User: The target is an ACT domain-containing protein from a Bacillota bacterium.

Target sequence: MSKTLSLQLKNDMDSLMRVLSTLRRKKFNISNVNMEKTYDTDSSKLFITIEDQLNLGINQAIKQMKKLVDVTEIKELKEEI

Starting antibody Fv, numbered sequentially along each chain: VH: QVQLQESGPGLVAPSQSLSITCTVSGFSLTEAIMNWVRQPPGKGLEWLGMISPGGSTYYNSALKSRLSISKDNSKSQVFLKMNSLHTDDTARYYCARIEDLDSIYWGQGTTLTVSS VL: DIVLTQSPASLSASVGETVTITCRASGNINNYLAWYQQKQGKSPQLLVYYGDDLADGVPSRFSGSGSGTQYSLKINSLQPDDFGSYYCQHLYSAPMTFGGGTKLEIK

The two are predicted to dock like this:
Amino acid sequence: MSKTLSLQLKNDMDSLMRVLSTLRRKKFNISNVNMEKTYDTDSSKLFITIEDQLNLGINQAIKQMKKLVDVTEIKELKEEI
Amino acid sequence: QVQLQESGPGLVAPSQSLSITCTVSGFSLTEAIMNWVRQPPGKGLEWLGMISPGGSTYYNSALKSRLSISKDNSKSQVFLKMNSLHTDDTARYYCARIEDLDSIYWGQGTTLTVSS
Amino acid sequence: DIVLTQSPASLSASVGETVTITCRASGNINNYLAWYQQKQGKSPQLLVYYGDDLADGVPSRFSGSGSGTQYSLKINSLQPDDFGSYYCQHLYSAPMTFGGGTKLEIK
């Protein structure tokens, strides 16, 4: 089972690295990371896919990302497949 | 505020069936994994089974043939049924709510005694 | 099914000592491990979740550690209120099995 988060963060490498460092430190089972630039802003959307059998890990990931000052918006994307 | 309350028969004869109800408040059964756990007197915790937010059920492999878990989302109730009771089924029975890894709430438990 | 082997089964220690309880999983549980304290006649209470994160209201003298298949609960400066039973549980997959428990007695 997998779930994807959409995060809004500053469009710079330091912000991305802080997010990835948190995910690595907490050992989340990540299967995909994708970063897309938002038009006409100094921000980016980051998509993170977590493999999680009981969907308990996704909630923990959201809580950890909310602690980061670099992250301004978090959405759990609805599962399409 | 989250509350869970188990209710059951207390005393049951061997070979009969158990039915325990967990009544919850402060959250929706459509958003949480509900678990049943038992503890025989003086012994450890034993996981019995679960029902997912969507209604999928999983059971302890050794007890699967005797267990049934269901729920009524509109009544905020989760049900545990166990058939063919024997004295080894004497225990305190808990329901527990798991919303996420840091959000785990237990009921007070209800005692079942299986005795002739 | 993932089996949790918890040790020791019982432990006696003096107030002020440091104790460590271990939990070994038969397969990788990716830090999906909880530690509970259970006082006599009470429901279990969550101490540690996700392997090393302290639950709200739990004193900082409790700590969890470990990864993969090996996990530990450490209690520094043991207090009289810490006696009781301790259990690990994994939440990685169903069945969400428990360790056999550790009974902690304080002298």
């Amino acid at each position: 089972m997998s779930k994807t988060l959409s995060l809004q963060l500053k469009n710079d490498m330091d912000s991305l690295m802080r997010v990835l460092s948190t995910l690595r430190r907490k050992k989340f089972n990540i299967s995909n990371v994708n970063m897309e630039k938002t038009y006409d802003t100094d921000s980016s959307k980051l998509f993170i896919t977590i493999e999680d059998q009981l969907n308990l890990g996704i909630n923990q990931a959201i809580k950890q990302m909310k602690k980061l000052v670099d992250v301004t918006e978090i959405k759990e994307l609805k599962e399409e497949i | 505020q989250v509350q869970l309350q188990e209710s059951g028969p207390g005393l049951v004869a061997p070979s009969q069936s158990l039915s325990i109800t967990c009544t919850v408040s402060g959250f929706s059964l459509t958003e949480a994994i509900m678990n049943w756990v038992r503890q025989p007197p003086g012994k450890g915790l034993e996981w019995l089974g679960m029902i997912s937010p969507g209604g999928s059920t999983y059971y302890n492999s050794a007890l699967k043939s005797r267990l049934s878990i269901s729920k009524d989302n509109s009544k905020s109730q989760v049900f545990l049924k166990m058939n063919s009771l024997h004295t080894d089924d004497t225990a305190r029975y808990y329901c527990a709510r798991i919303e996420d890894l840091d959000s785990i709430y237990w009921g007070q438990g209800t005692t079942l005694t299986v005795s002739s | 099914d993932i089996v949790l082997t918890q040790s020791p089964a019982s432990l006696s220690a003096s107030v002020g000592e440091t104790v460590t309880i271990t939990c070994r999983a038969s397969g990788n549980i990716n830090n999906y491990l909880a530690w509970y304290q259970q006082k006599q006649g009470k429901s279990p209470q969550l101490l540690v979740y996700y392997g090393d994160d302290l639950a709200d209201g739990v004193p900082s003298r409790f700590s969890g550690s470990g990864s993969g298949t090996q996990y530990s609960l450490k209690i520094n400066s043991l207090q009289p209120d810490d006696f009781g039973s301790y259990y690990c549980q994994h939440l990685y997959s169903a069945p969400m099995t428990f360790g056999g428990g550790t009974k902690l007695e304080i002298k």

Model: Every structure and binding outcome here is a computational prediction, not a measurement.

User: Is VH L101Y with VL Y50K predicted to impair binding?

Model: Yes, predicted binding is impaired. In the parent, meaning the best design so far, VH Leu101 rests against target Leu56 and Gln60, while VL Tyr50 hydrogen-bonds to the target's Lys26 backbone and meets Phe28. The variant cannot be placed reliably. Trading that ring for a positive charge beside Lys26 may contribute.

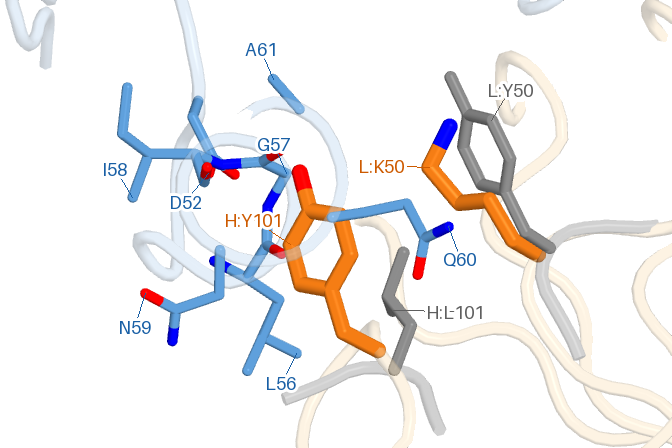
VL Y50K and VH L101Y overlaid on the parent's pose near target Leu56 and Gln60, with old side chains gray, new ones orange and target residues blue. Dashes in these pictures mark polar contacts in a single prediction; the discussion ignores those that don't recur across predictions.

User: Should VH I98F with VL Y32N/Y49D weaken or strengthen binding?

Model: It weakens modelled binding. The parent's VH Ile98 contacts target Leu56, VL Tyr32 hydrogen-bonds to target Asp52, and VL Tyr49 grazes target Gln60. The new contacts are uncertain, but asparagine may be too short to reach Asp52.

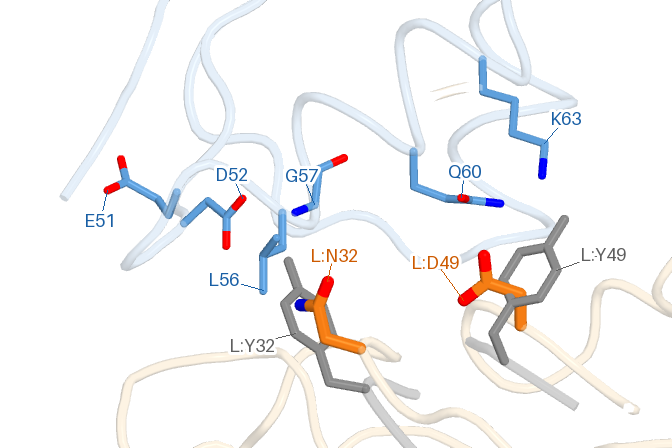
VL Y32N/Y49D with target Asp52, Gly57 and Gln60.

User: Would VH L101P with VL N31D be a step backward?

Model: Yes, predicted binding worsens. VH Leu101 originally touches target Leu56 and Gln60, and VL Asn31 lies against target Lys27. No dependable arrangement emerges for the variant. Aspartate could suit a nearby lysine, but proline may distort CDR-H3.

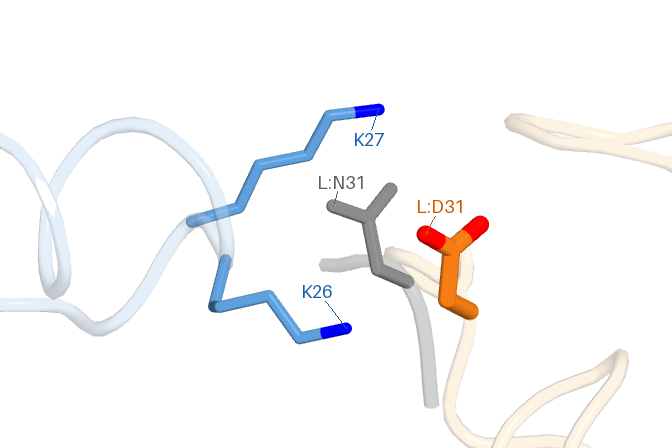
VL N31D beside target Lys26 and Lys27.

User: Tighter or looser predicted binding after VH E99L/I104F with VL N31G?

Model: Looser, as computed. In the parent, VH Glu99 makes a backbone hydrogen bond with target Asn59, VL Asn31 meets target Lys27, and VH Ile104 has no consistent contact. Glycine removes the side chain facing Lys27, though the variant's placement is too uncertain to establish a cause.

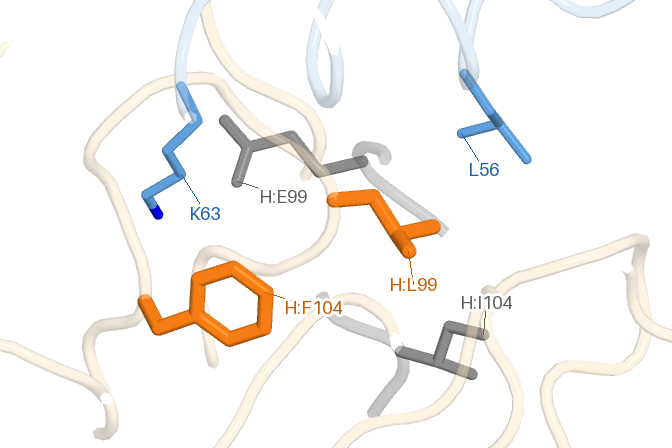
VH E99L/I104F with target Leu56 and Lys63.

User: With VH D100Y/D102N and VL L91W, is the binder expected to become less sticky?

Model: Yes, less sticky in the prediction. Both parent aspartates form salt bridges with target Lys63, and VL Leu91 contacts target Leu56. The variant's contacts are unresolved. Losing both charges could hurt, as could the bulk of tryptophan.

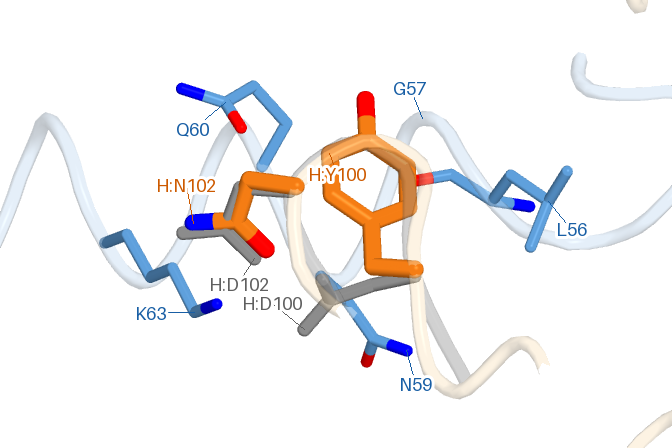
VH D100Y/D102N overlaid on the parent's pose near target Asn59 and Lys63.

User: Is VH L101Y with VL L91I a stronger or weaker predicted binder than the parent?

Model: Weaker, by prediction. Both leucines sit against target Leu56 in the parent, and the variant finds no convincing fit. That hydrophobic patch may be sensitive to side-chain shape, although neither swap is tested alone.

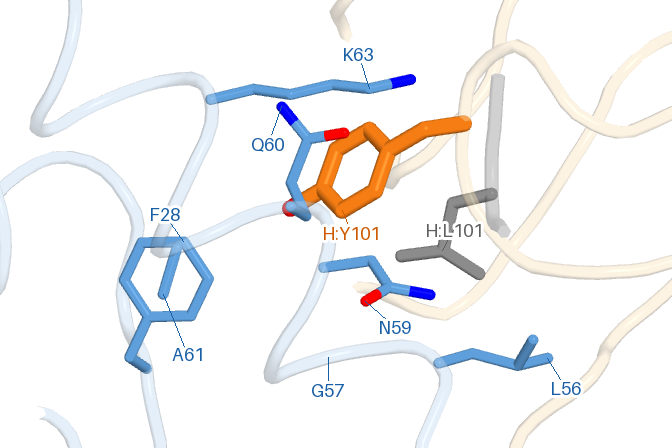
VH L101Y overlaid on the parent's pose near target Leu56, Gly57 and Gln60.

User: Does VH D100F/L101D with VL D53S/S93H impair modelled binding?

Model: Yes, modelled binding suffers. The swaps remove the acids behind two salt bridges, VH Asp100 to target Lys63 and VL Asp53 to target Lys26. They also put a charge where VH Leu101 meets target Leu56, probably a poor match. VL Ser93 only skims the target beforehand, and the new contacts cannot be assigned.

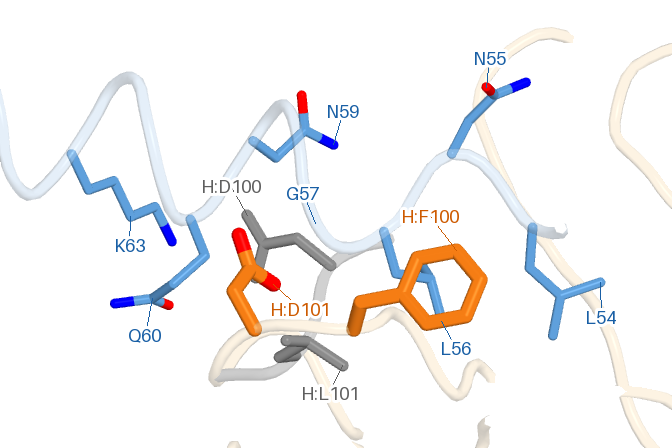
VH D100F/L101D overlaid on the parent's pose near target Leu56, Asn59 and Lys63.

User: Should VH D102N with VL M96L weaken or strengthen binding?

Model: It strengthens predicted binding, and this variant becomes the parent. VL Leu96 keeps methionine's contact with target Leu54, which VH Met50 now joins. VH Asp100 gains a hydrogen bond to target Asn59, and VL Tyr32 settles against target Asp52. However, both salt bridges to target Lys63 disappear, as do contacts from VL Ser67 and Leu91. Better hydrophobic packing around Leu54 may outweigh those losses.

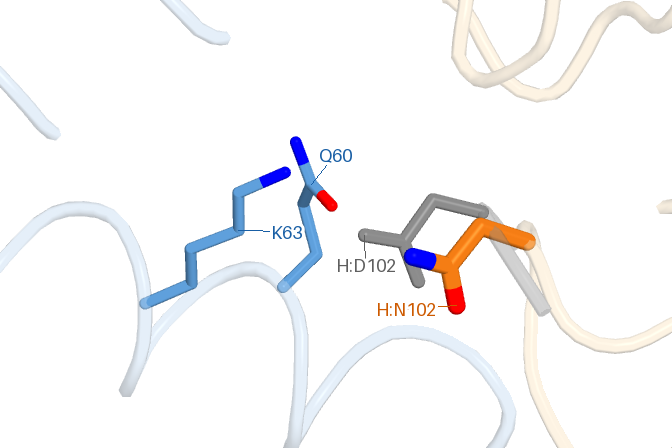
VH D102N with target Gln60 and Lys63.

User: Would VH E99T with VL D53T set the binder back?

Model: Yes, predicted binding worsens greatly. The parent's VH Glu99 only brushes target Leu56, but VL Asp53 pairs with target Lys26 and hydrogen-bonds to Gln60. The variant has no trustworthy placement, perhaps because neutral threonine cannot keep that salt bridge.

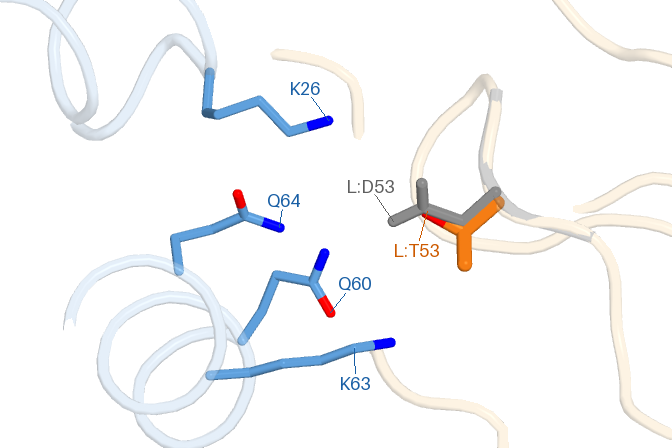
VL D53T overlaid on the parent's pose near target Lys26 and Gln60.

User: Tighter or looser modelled binding after VL N30E/Y50W/Y92H/L96Y?

Model: Much looser, in the prediction. VL Asn30 and Tyr92 are peripheral in the parent, whereas VL Tyr50 engages target Lys26, Phe28 and Gln60, and VL Leu96 meets target Leu54. The new geometry is unclear, but larger aromatics may crowd both sites, and tryptophan lacks tyrosine's hydroxyl.

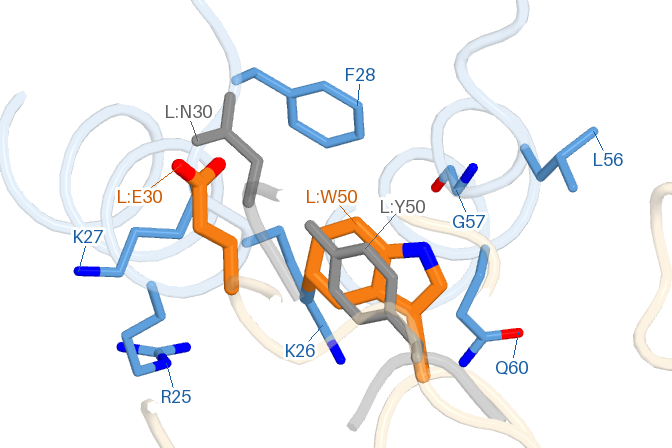
VL N30E/Y50W with target Lys26, Lys27 and Phe28.

User: With VH E99K/D100H/N102D, is the binder predicted to become less sticky?

Model: No, it is predicted to be stickier, and it becomes the parent. Restored VH Asp102 regains the salt bridge to target Lys63. VH His100 stays against target Asn59 without aspartate's hydrogen bond, VH Lys99 grazes target Leu56 as glutamate does, and VH Met50 loses target Leu54. The recovered charge pair is a plausible reason, though it is not isolated.

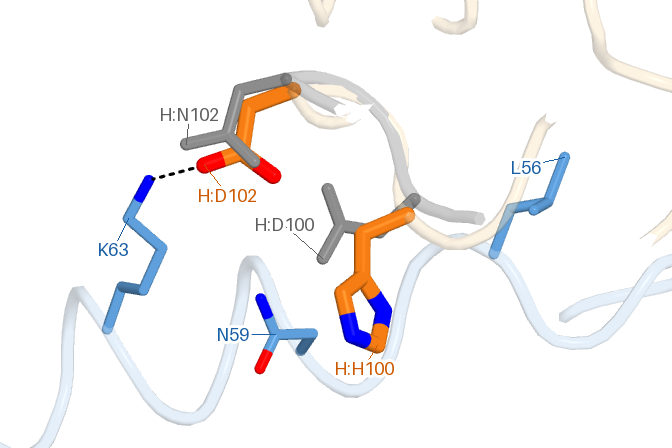
VH D100H/N102D with target Asn59 and Lys63.

User: Is VH S52D with VL N30V expected to bind more strongly or weakly than the parent?

Model: More weakly, as modelled. VL Val30 makes fuller contact with target Asn29 than asparagine does, and VH Met50 returns to target Leu54. VH position 52 has no lasting contact either way, so the contacts do not explain the decline.

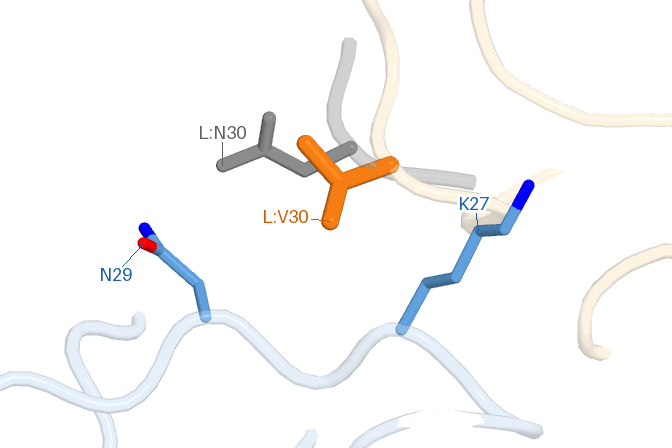
VL N30V with target Lys27 and Asn29.

User: Does VL N31V/G51A/D53E/S93K impair predicted binding?

Model: No, predicted binding improves, and all four swaps carry forward. VL Glu53 keeps the salt bridge to target Lys26 while its hydrogen bond moves from target Gln60 to Gln64. VL Lys93 lies against target Gln53, which serine only skims. VL Val31 preserves the contact with target Lys27, and VL position 51 still has no regular partner. The longer reach of glutamate and lysine may help.

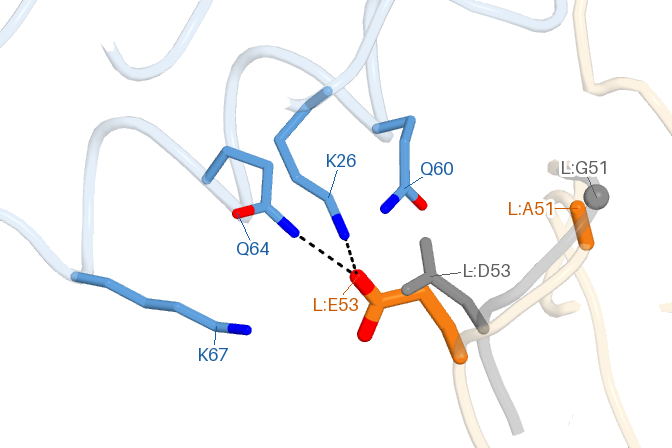
VL G51A/D53E with target Lys26, Gln60 and Gln64.

User: Should VL N30D/Y32F/Y50P weaken or strengthen binding?

Model: It sharply weakens computed binding. VL Asn30 is marginal in the parent, but the two tyrosines hydrogen-bond to target Asp52 and the Lys26 backbone. Phenylalanine lacks the hydroxyl, and proline lacks the aromatic ring too, which may be why no reliable complex emerges.

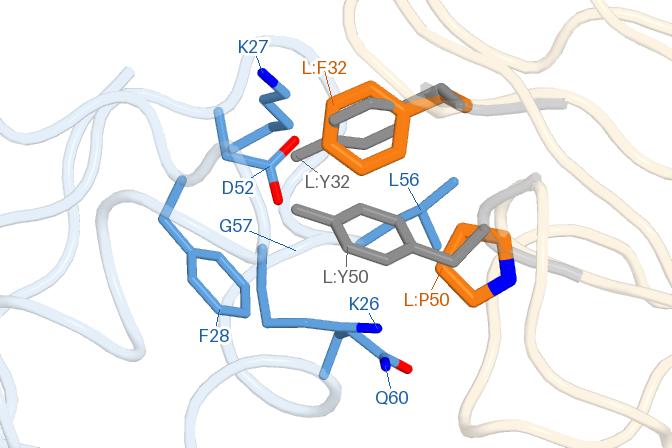
VL Y32F/Y50P overlaid on the parent's pose near target Lys26, Phe28 and Asp52.

User: Would VH H100D with VL V31N/A55E/K93S be a step backward?

Model: Yes, a large one for predicted binding. VL Ser93 gives up most of lysine's contact with target Gln53. Yet VL Asn31 still meets target Lys27, VH Asp100 adds a hydrogen bond to target Asn59, and VH Leu101 gains a backbone hydrogen bond with target Leu56 and contact with Gly57. VL position 55 has no stable target contact before or after. The contacts explain little of so large a drop.

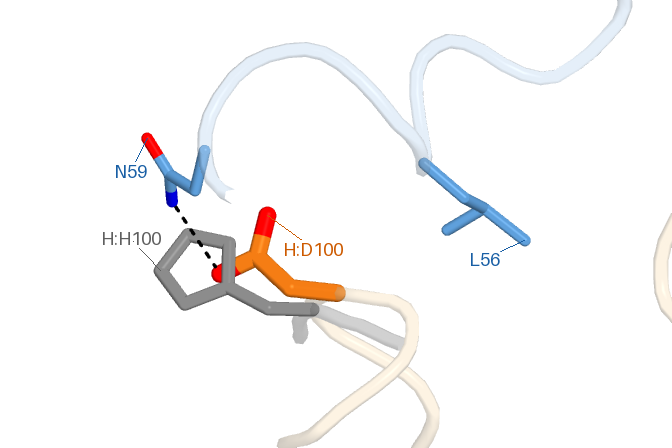
VH H100D with target Leu56 and Asn59.

User: Tighter or looser predicted binding after VH A32V with VL A55L?

Model: Tighter, as computed, making this the parent. Neither position consistently touches the target, before or after. Larger hydrophobic side chains might support the binding loops, but the contacts offer no explanation.

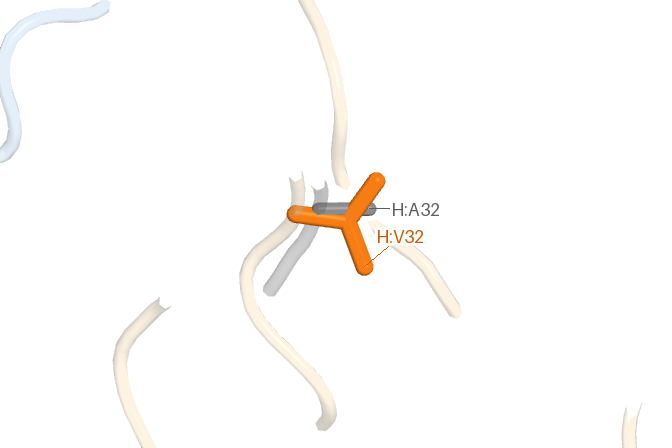
VH A32V, with no target residue close enough to draw.

User: With VH L101G and VL Y50H/E53D/K93H, is the binder expected to become less sticky?

Model: Yes, far less sticky by prediction. In the parent, VH Leu101 covers target Leu56, VL Tyr50 and Glu53 hold target Lys26, and VL Lys93 meets target Gln53. The variant cannot be positioned with confidence. Glycine removes a hydrophobic side chain, and the other replacements may fall short of their partners.

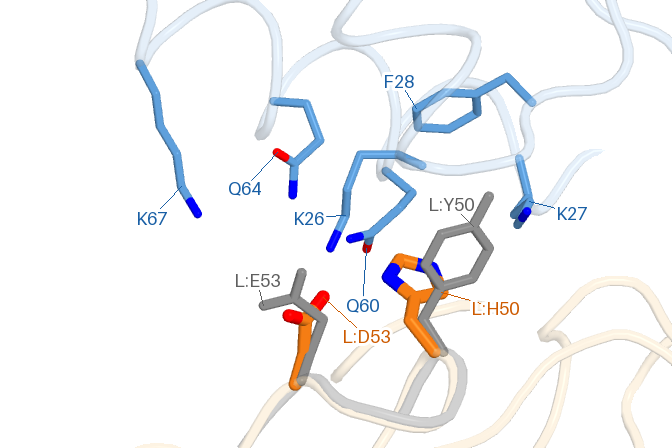
VL Y50H/E53D overlaid on the parent's pose near target Lys26, Phe28 and Gln64.

User: Which design comes out best overall?

Model: The one carrying VH A32V/E99K/D100H and VL N31V/G51A/D53E/A55L/S93K/M96L. Its predicted binding is far better than the starting design's, with moderate confidence in the interface.

Its sequence is: VH: QVQLQESGPGLVAPSQSLSITCTVSGFSLTEVIMNWVRQPPGKGLEWLGMISPGGSTYYNSALKSRLSISKDNSKSQVFLKMNSLHTDDTARYYCARIKHLDSIYWGQGTTLTVSS VL: DIVLTQSPASLSASVGETVTITCRASGNINVYLAWYQQKQGKSPQLLVYYADELLDGVPSRFSGSGSGTQYSLKINSLQPDDFGSYYCQHLYKAPLTFGGGTKLEIK

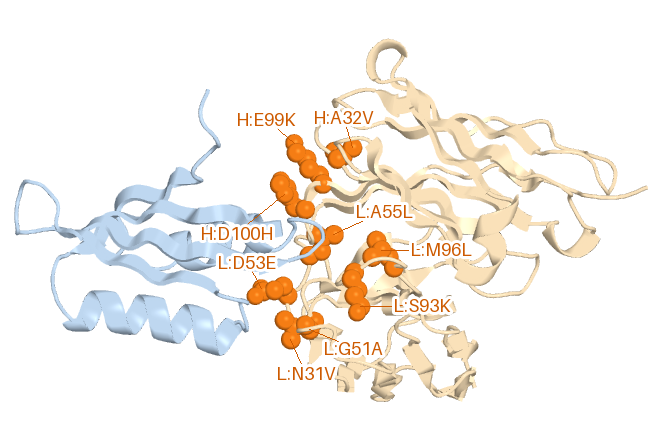
The final complex, with the target pale blue, the binder pale orange and side chains that differ from the start as orange spheres.

User: What does this target want from a binder?

Model: The predictions favor nonaromatic hydrophobic side chains around its two leucines: VH Ile98 and Leu101 at target Leu56, and VH Ile33, VH Met50 and VL Leu96 at target Leu54. They favor tyrosines at VL 32 and 50, which combine packing with hydrogen bonds to target Asp52 and the Lys26 backbone. Acids suit two target lysines, with VL Asp52 and Glu53 facing Lys26 and VH Asp102 facing Lys63, although one improved variant lacks that last pair. Around these, VH His100, VL Val31 and VL Lys93 meet target Asn59, Lys27 and Gln53, respectively.

The predictions argue against replacing VH Leu101 or either of those tyrosines, or removing the charge at VL 53, since every variant doing so fares worse. Those swaps always come with others, so each preference is an inference. Added contacts alone are no guarantee of better predicted binding.